The chemical problem at this site on the EthD domain-containing protein from Diaporthales is that it mixes two kinds of surface. Helices and strands present mostly small or nonpolar side chains, while the adjoining loops carry charges and open backbone groups, and an antibody Fv has to suit both at once. Every structure and outcome here reflects a computational model's view of the interface, with nothing measured at the bench.

Target: MSTTPQLLVTILYPSVEGATFDLEYYNNKHLPLVAEKWGKHGLTSYYVADLRGAPGPYSIQSTIIWEGSIETFQRAATEDGAEVHADVANFSSEKPIALVGPVVKSQI

Starting Fv: VH: QVQLVQSGAEVKKPGSSVKVSCKASGYTFTTYFMHWVRQAPGQGLEWMGIIKPGSGKTYYNQRFKGRVTITADESTSTAYMELSSLRSEDTAVYYCARDPEGRWGIGYWGQGTLVTVSS VL: DIVMTQTPLSLSVTPGQPASISCRSSQSWLNVFGFGFLHWYLQKPGQSPQLLIYKTSDRFSGVPDRFSGSGSGTDFTLKISRVEAEDVGVYYCMQDLSDTYTFGQGTKLEIK

Modelled complex:
């Protein structure tokens, strides 16, 4: 019995001296753009955490739940990712870090 | 006003090392990354590496693997680039340059330091 | 290794006329899960390079609005709507992909 592969795509925005992040733009402009471009691919849901209330190396964390493999995500990023990537500079002064990995365990 | 003032021209023999300095003023030294970029005579620009002063985090162009060391001294607001095992092909103007207002691109440039490698 | 290819390598323009410089990356930044943009620099004769356009299309402080940048993926363009004498020099594109910075070979702009 096969299961549909799943992927976590986590984006972390650095919390360094001088960094800025426009959360209102992110939530109201960027994330709707992401959903528009990748909703027809593997994107099923996403979560955004505001980390700015505690000390740490990151200010904002987003995680996309992706139905598919790393290869299907790479294809979606290639085909429909240019506008998503270009938009990053509109809300973040810092280059984010991407963590991408297949799900090896889940429980509902 | 952001200023990056570099050390003077140097003449070196093959096989030796050179250390170029870059003194920063007009901003908080630890807030921004500092780049090093070189330009051989009549040639284009070649990125060498980057440092975040304070943390000391560095990234290097693999073409210089093992030959370049970038450091920073917070107490003097000065970045350094040391290139070892010099060859005649290393004759170039060496620039320091700071990030612009974010980490997107390279913003403010020093005046350049000519390093000549000859026997 | 990423290679940035500029065309043309040399450009001779009558003052007041437009100019266009292209830059192509050998690797899409989207394929490596990296983040970065395409930037443009001018090196005037005898001077250090100066930033013109960063984040693909944003003019740096003090840059006249006759300069504009565009593009995405692997193909990018710098346009000068009306070339002036002060615009002579060598134009470089540069891609900053995460912690890697790669310059194009340069385009020399001259007035004829």
């Amino acid at each position: 019995m096969s299961t549909t592969p799943q992927l976590l795509v986590t984006i972390l925005y650095p919390s360094v001296e001088g960094a800025t992040f426009d959360l209102e733009y992110y939530n109201n402009k960027h994330l709707p753009l992401v959903a528009e471009k990748w909703g027809k691919h593997g994107l099923t849901s996403y979560y955004v955490a505001d980390l700015r209330g505690a000390p740490g190396p990151y200010s904002i964390q987003s995680t996309i739940i992706w139905e598919g493999s790393i290869e299907t995500f790479q294809r979606a990023a290639t085909e429909d990712g240019a506008e998503v990537h270009a938009d990053v500079a509109n809300f973040s002064s810092e280059k984010p870090i991407a963590l991408v990995g297949p799900v090896v365990k889940s429980q509902i | 006003q952001v200023q990056l003032v570099q050390s003077g021209a140097e003449v070196k023999k093959p096989g030796s090392s050179v250390k170029v300095s870059c003194k920063a003023s007009g901003y908080t030294f630890t807030t921004y990354f500092m780049h090093w970029v070189r330009q051989a005579p009549g040639q284009g620009l070649e990125w060498m590496g980057i440092i975040k002063p304070g943390s000391g985090k560095t990234y290097y162009n693999q073409r210089f693997k093992g030959r370049v060391t970038i450091t920073a001294d917070e107490s003097t607001s000065t970045a350094y680039m040391e290139l070892s095992s010099l060859r005649s092909e290393d004759t170039a103007v060496y620039y320091c340059a700071r990030d612009p207002e974010g980490r997107w691109g390279i913003g403010y440039w020093g005046q350049g330091t000519l390093v000549t490698v000859s026997s | 290794d990423i290679v940035m290819t500029q065309t043309p390598l040399s450009l001779s323009v009558t003052p007041g006329q437009p100019a266009s410089i292209s830059c192509r990356s050998s690797q899409s930044w989207l394929n490596v899960f990296g983040f970065g943009f395409l930037h443009w620099y001018l090196q005037k004769p005898g001077q250090s390079p100066q930033l013109l356009i960063y984040k693909t299309s944003d003019r740096f402080s003090g840059v006249p609005d006759r300069f504009s940048g565009s593009g995405s993926g692997t193909d990018f363009t710098l346009k000068i709507s009306r070339v002036e004498a002060e615009d002579v020099g060598v134009y470089y594109c540069m891609q900053d992909l995460s912690d890697t910075y790669t310059f194009g070979q340069g385009t020399k702009l001259e007035i004829k």

Numbering runs sequentially along each chain. Binder residues are marked heavy or light, and unmarked residues belong to the target. Each trial is judged against the parent sequence, the best design so far. At the outset that is the starting Fv, which cannot be placed on the target with confidence.

In trial 1, the heavy R103G + light W29L variant is predicted to bind less favorably than the parent sequence. One swap strips a charged side chain from CDR-H3, and the other shrinks an aromatic in CDR-L1. Neither complex has a reliable pose, so contacts cannot explain the difference.

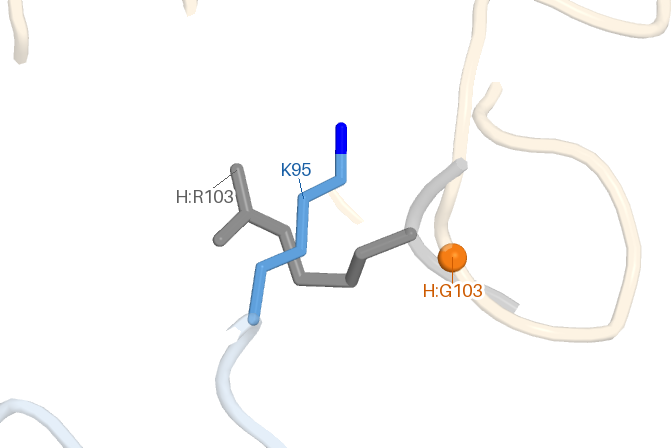
Heavy R103G near target K95, with the old binder laid onto the new pose (old side chain gray, new one orange, target residues blue). Only one of the repeated predictions is pictured each time, with dashes for its possible hydrogen bonds; the text counts only contacts that most of the models share.

Trial 2 looks at light W29L alone, and the prediction is greatly enhanced binding. The Fv now takes a defined pose, although light L29 only grazes H85. I suspect the gain comes from removing an indole that the loop cannot easily accommodate. Since trial 1 differs only by heavy R103G, that swap looks costly. Light W29L joins the parent sequence.

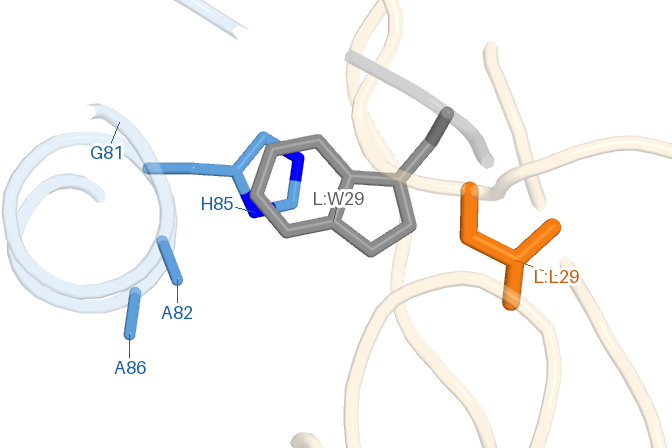
Light W29L with target G81, A82, H85 and A86.

Introduced in trial 3, light L30F + light F35W severely compromises the predicted affinity. In the parent sequence, light L30 rests against helical A82 and H85, and light F35 against H85, V88 and P96. With both enlarged, the pose becomes uncertain. Crowding against the helix is plausible, though neither swap can be blamed alone.

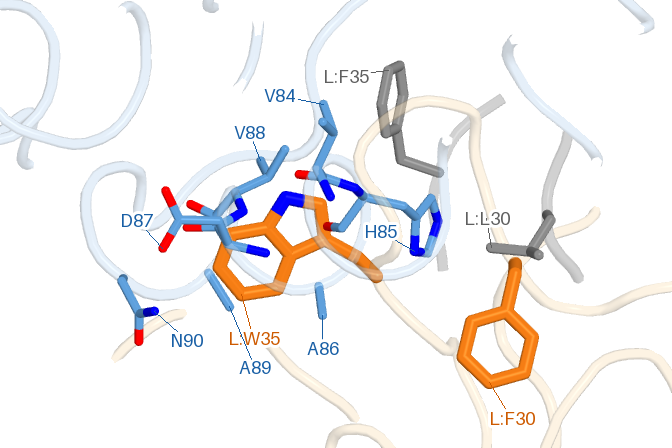
Light L30F + light F35W laid onto the earlier pose, beside target residues V84 to N90.

In trial 4, the modelled light L29Y + light L30T variant binds far less favorably than the parent sequence. An aromatic returns to light position 29, near H85, and a short polar threonine replaces the leucine covering A82 and H85. No dependable pose emerges, and either added bulk or lost nonpolar contact could be responsible.

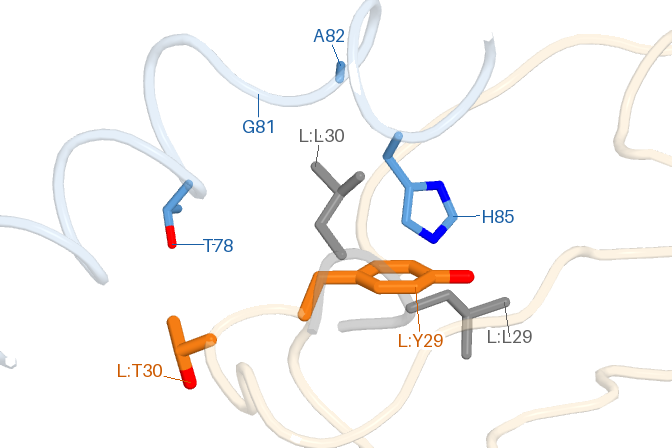
Light L29Y + light L30T laid onto the earlier pose, with target T78, G81, A82 and H85.

For trial 5, heavy K57I + light G34S, the prediction is enhanced binding. Neither old residue holds a steady contact, while heavy I57 in CDR-H2 just brushes V16 and light S34 just reaches H85. Elsewhere, heavy T31 settles against G18, light L30 against T78 and light V32 against A77. Light F33 leaves I70, and K95 loses its salt bridge to light D96 and its backbone hydrogen bond with light S98. The benefit may lie in this reseating of the Fv, and both swaps are carried forward.

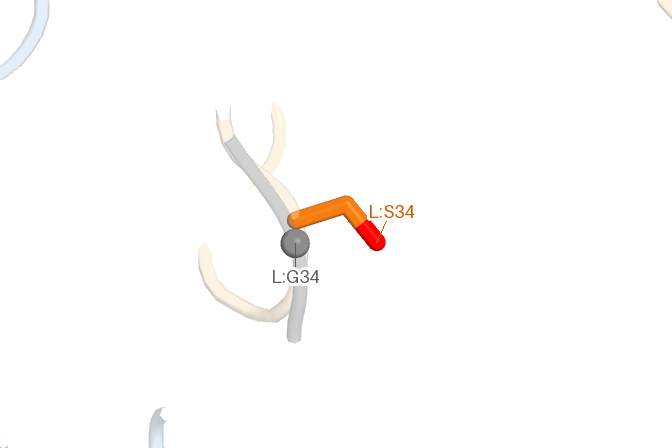
Light G34S, with no target residue near enough to draw.

Trial 6 introduces heavy T31N + heavy F33W, and the computed affinity improves. In CDR-H1, heavy N31 keeps the threonine's contact with G18 and adds a hydrogen bond to its backbone. Heavy F33 hardly reaches E94, whereas the tryptophan hydrogen-bonds to it, having a ring NH that phenylalanine lacks. Light F33 also regains I70, and heavy R103 gives up both its packing against E94 and a close like-charge approach to K95. The new donors seem well matched to these loops, and the pair enters the parent sequence with shared credit.

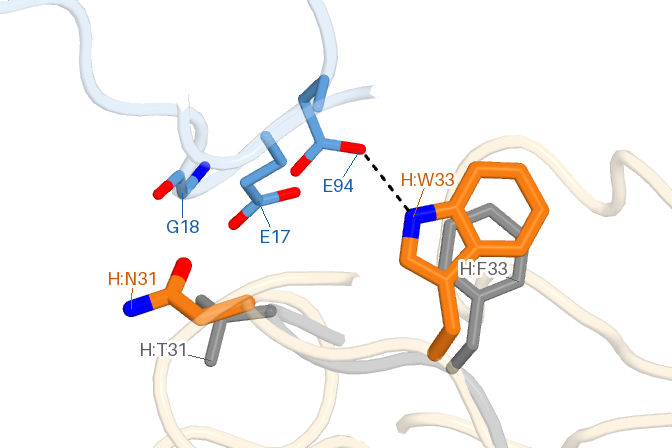
Heavy T31N + heavy F33W with target E17, G18 and E94.

In trial 7, the heavy K52F + heavy W104F variant is expected to bind much less favorably than the parent sequence. Heavy K52 lies along V16 and hydrogen-bonds to the E17 backbone, but phenylalanine merely leans on E17. Heavy W104 spans V88, A89, E94 and K95 and bonds to the S92 backbone, while its smaller replacement meets A89, S93 and K95 without that bond. The hydrogen bonds from heavy N31 and heavy W33 go too. Both swaps remove a donor, which probably matters against loop backbone.

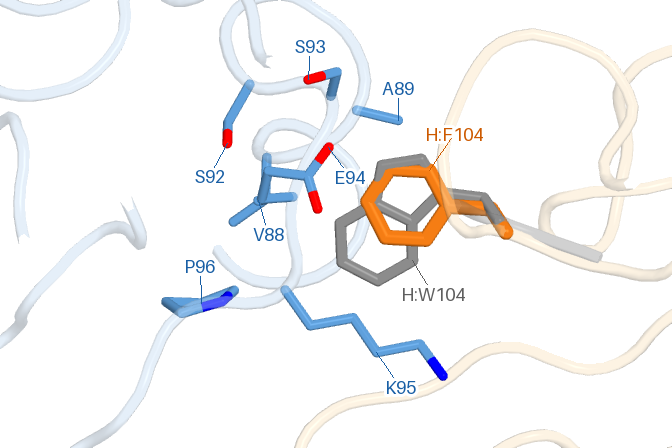
Heavy W104F among target V88, A89 and residues S92 to P96.

Trial 8 looks at light G36Q, and the predicted effect is reduced binding. The glycine only skims H85, and the glutamine forms a backbone hydrogen bond with it, as does light L29. The light D96 salt bridge also returns. However, light V32 leaves Q74, light F33 leaves I70 and heavy N31 loses its bond to G18. Glycine may allow a CDR-L1 shape worth more than the added polar contacts.

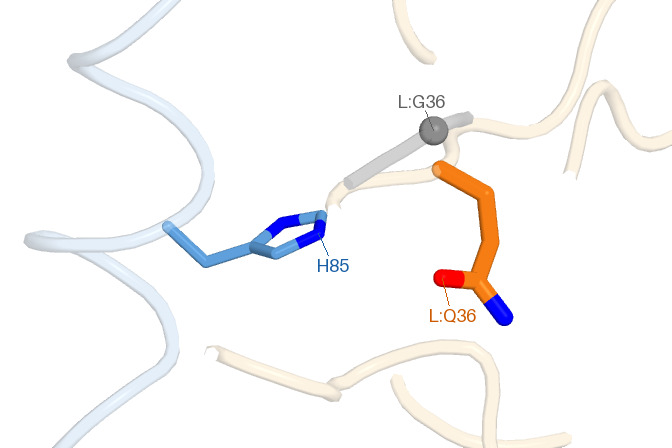
Light G36Q beside target H85.

With light F37L, in trial 9, the modelled affinity is compromised. The phenylalanine covers A86 and A89, and leucine reaches only A86. Alanines leave a low, nonpolar helix face that a broad ring should cover better. The change also spreads: heavy W104 trades E94 for S93, and light Y101 loses its hydrogen bond to K95, although light D96 regains its salt bridge.

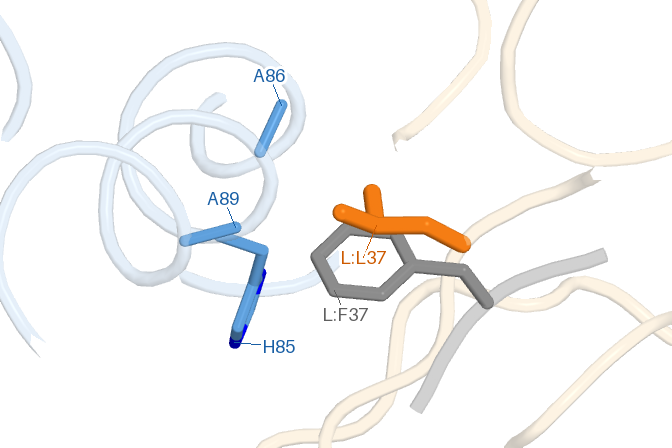
Light F37L with target H85, A86 and A89.

In trial 10, the computed complex with heavy K52F + heavy R103M is far less favorable than with the parent sequence. Beforehand, heavy K52 engages V16 and E17, while heavy R103 lies against K95 and pairs backbone to backbone with S93. Afterwards the Fv cannot be placed reliably. Methionine could in principle keep that backbone bond, so the side chains likely matter, but their contributions cannot be separated here.

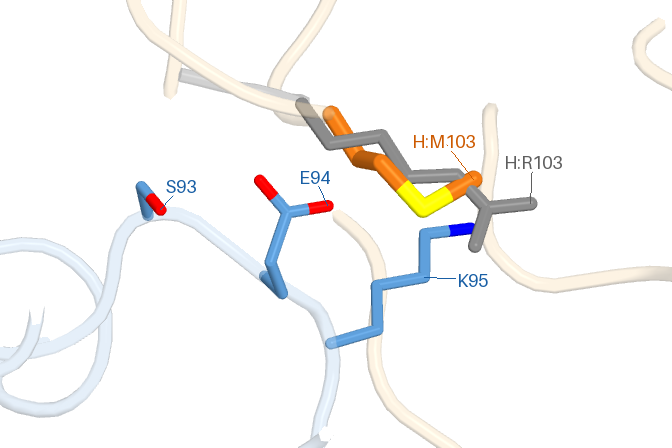
Heavy R103M with target S93, E94 and K95.

For trial 11, light L29K, the prediction is sharply reduced binding. The leucine makes only glancing contact with H85, yet with lysine no trustworthy pose remains, so direct contacts explain little. Since tryptophan also fares poorly here, I infer that a medium-sized nonpolar residue helps organize CDR-L1.

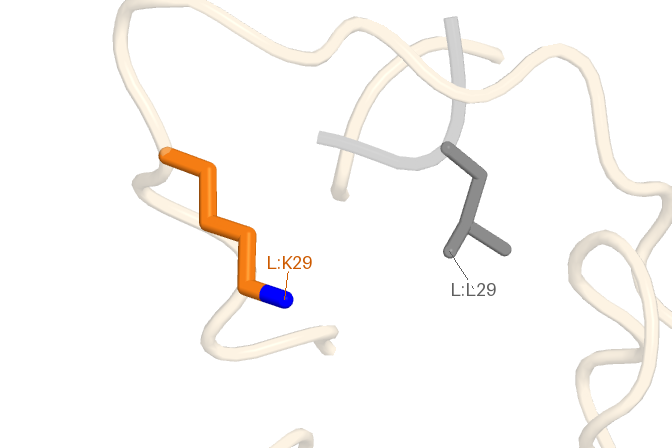
Light L29K laid onto the earlier pose, with no target residue within drawing range.

Introduced in trial 12, heavy T30K leaves the predicted affinity roughly conserved. Both residues sit against E17, with a salt bridge replacing the threonine's hydrogen bond, while neighboring heavy N31 loses its bond to G18. It looks like an even exchange, and the parent sequence keeps threonine.

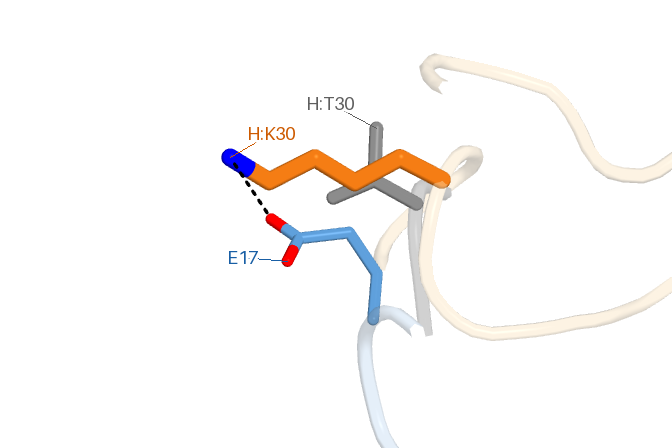
Heavy T30K beside target E17.

In trial 13, the modelled heavy K52Y + light L97D variant binds much less favorably than the parent sequence. Tyrosine rests on E17 and bonds to the G18 backbone, abandoning the lysine's hold on V16 and the E17 backbone. Heavy N31 loses G18 entirely, and heavy W33 loses its bond to E94. In CDR-L3, light L97 faintly contacts K95, but the aspartate finds no steady partner. The tyrosine may displace CDR-H1, though the aspartate could also contribute.

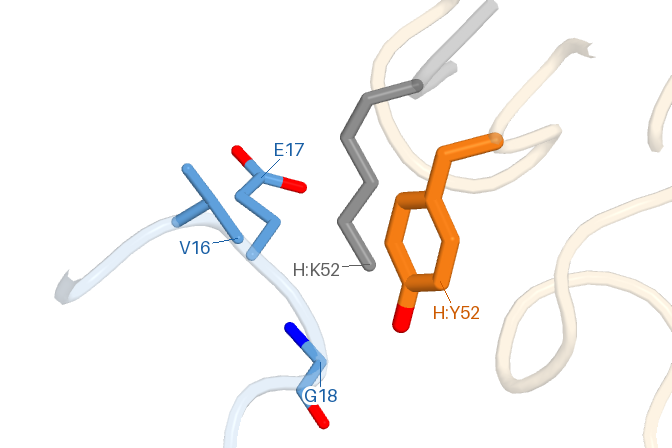
Heavy K52Y with target V16, E17 and G18.

Trial 14 looks at light D96G, and predicted binding falls steeply. Glycine keeps the aspartate's backbone hydrogen bond to K95, so that contact does not account for the result. Farther off, light L30 loses T78, light F33 loses I70 and heavy N31 loses its G18 bond, while heavy R103 brings its charge close to K95. The aspartate may steady CDR-L3 or offset the nearby positive charges.

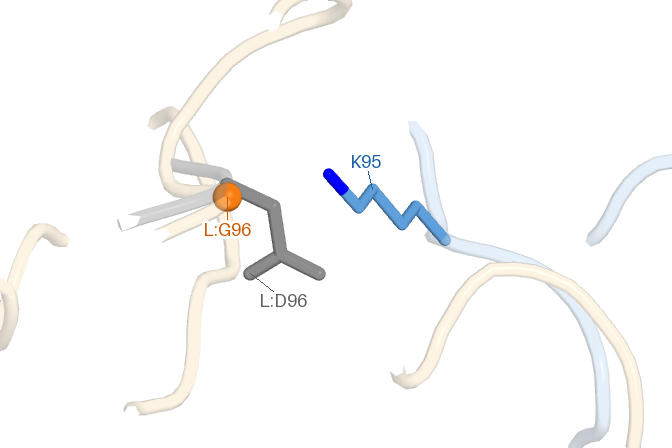
Light D96G beside target K95.

Trial 15 introduces heavy K52P + light G36H, and the expected affinity is badly compromised. Proline touches E17 but has no donor to replace the lysine's backbone bond, and the V16 contact disappears. Light H36 gains a backbone hydrogen bond to H85, as glutamine does in trial 8. The pose shifts, giving heavy R103 a salt bridge with E94 but breaking the bonds from heavy N31 and heavy W33. Either swap could be reshaping its loop.

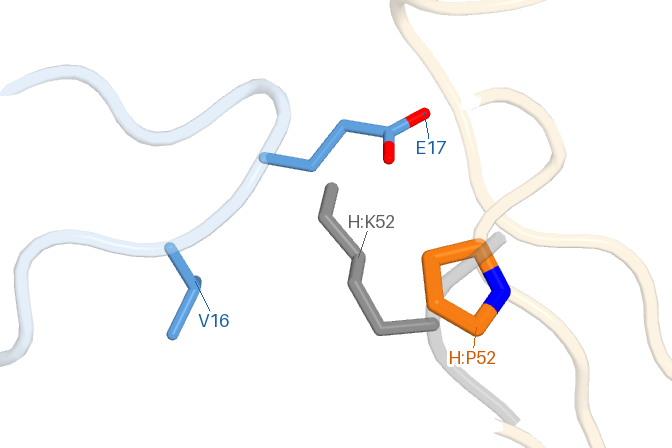
Heavy K52P with target V16 and E17.

The best design overall is that of trial 6, carrying heavy T31N + heavy F33W + heavy K57I + light W29L + light G34S. Its interface is confidently modelled, and it is predicted to bind far better than the start.

Final Fv: VH: QVQLVQSGAEVKKPGSSVKVSCKASGYTFTNYWMHWVRQAPGQGLEWMGIIKPGSGITYYNQRFKGRVTITADESTSTAYMELSSLRSEDTAVYYCARDPEGRWGIGYWGQGTLVTVSS VL: DIVMTQTPLSLSVTPGQPASISCRSSQSLLNVFSFGFLHWYLQKPGQSPQLLIYKTSDRFSGVPDRFSGSGSGTDFTLKISRVEAEDVGVYYCMQDLSDTYTFGQGTKLEIK

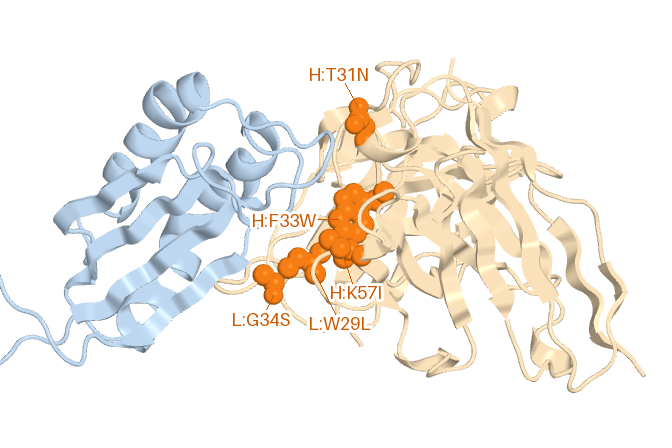
The whole final complex, with the target pale blue, the binder pale orange and side chains that differ from the start as orange spheres.

Over the target's helical side, the predictions favor nonpolar cover from CDR-L1: light L30 on A82 and H85, light V32 on F73 and Q74, light F33 on I70 and strand residue V100, light F35 on H85 and V88, and light F37 across A86 and A89. Leucine at light 29 and glycine at light 36 appear to support this arrangement despite scarcely meeting the target.

Along the target's loops, they favor hydrogen-bond donors: heavy T30 (or lysine) and heavy K52 at E17, heavy N31 at G18, heavy W33 at E94 and the broadly packed heavy W104 at S92, with heavy R103, light D96 and light Y101 around K95. They disfavor tryptophan or lysine at light 29, a smaller residue at light 37, and glycine at heavy 103 or light 96. Replacing heavy K52, shrinking heavy W104 or enlarging light L30 and light F35 also looks risky, though that evidence comes only from paired swaps. An added salt bridge or backbone bond brings no predicted gain in these trials when it costs established contacts elsewhere.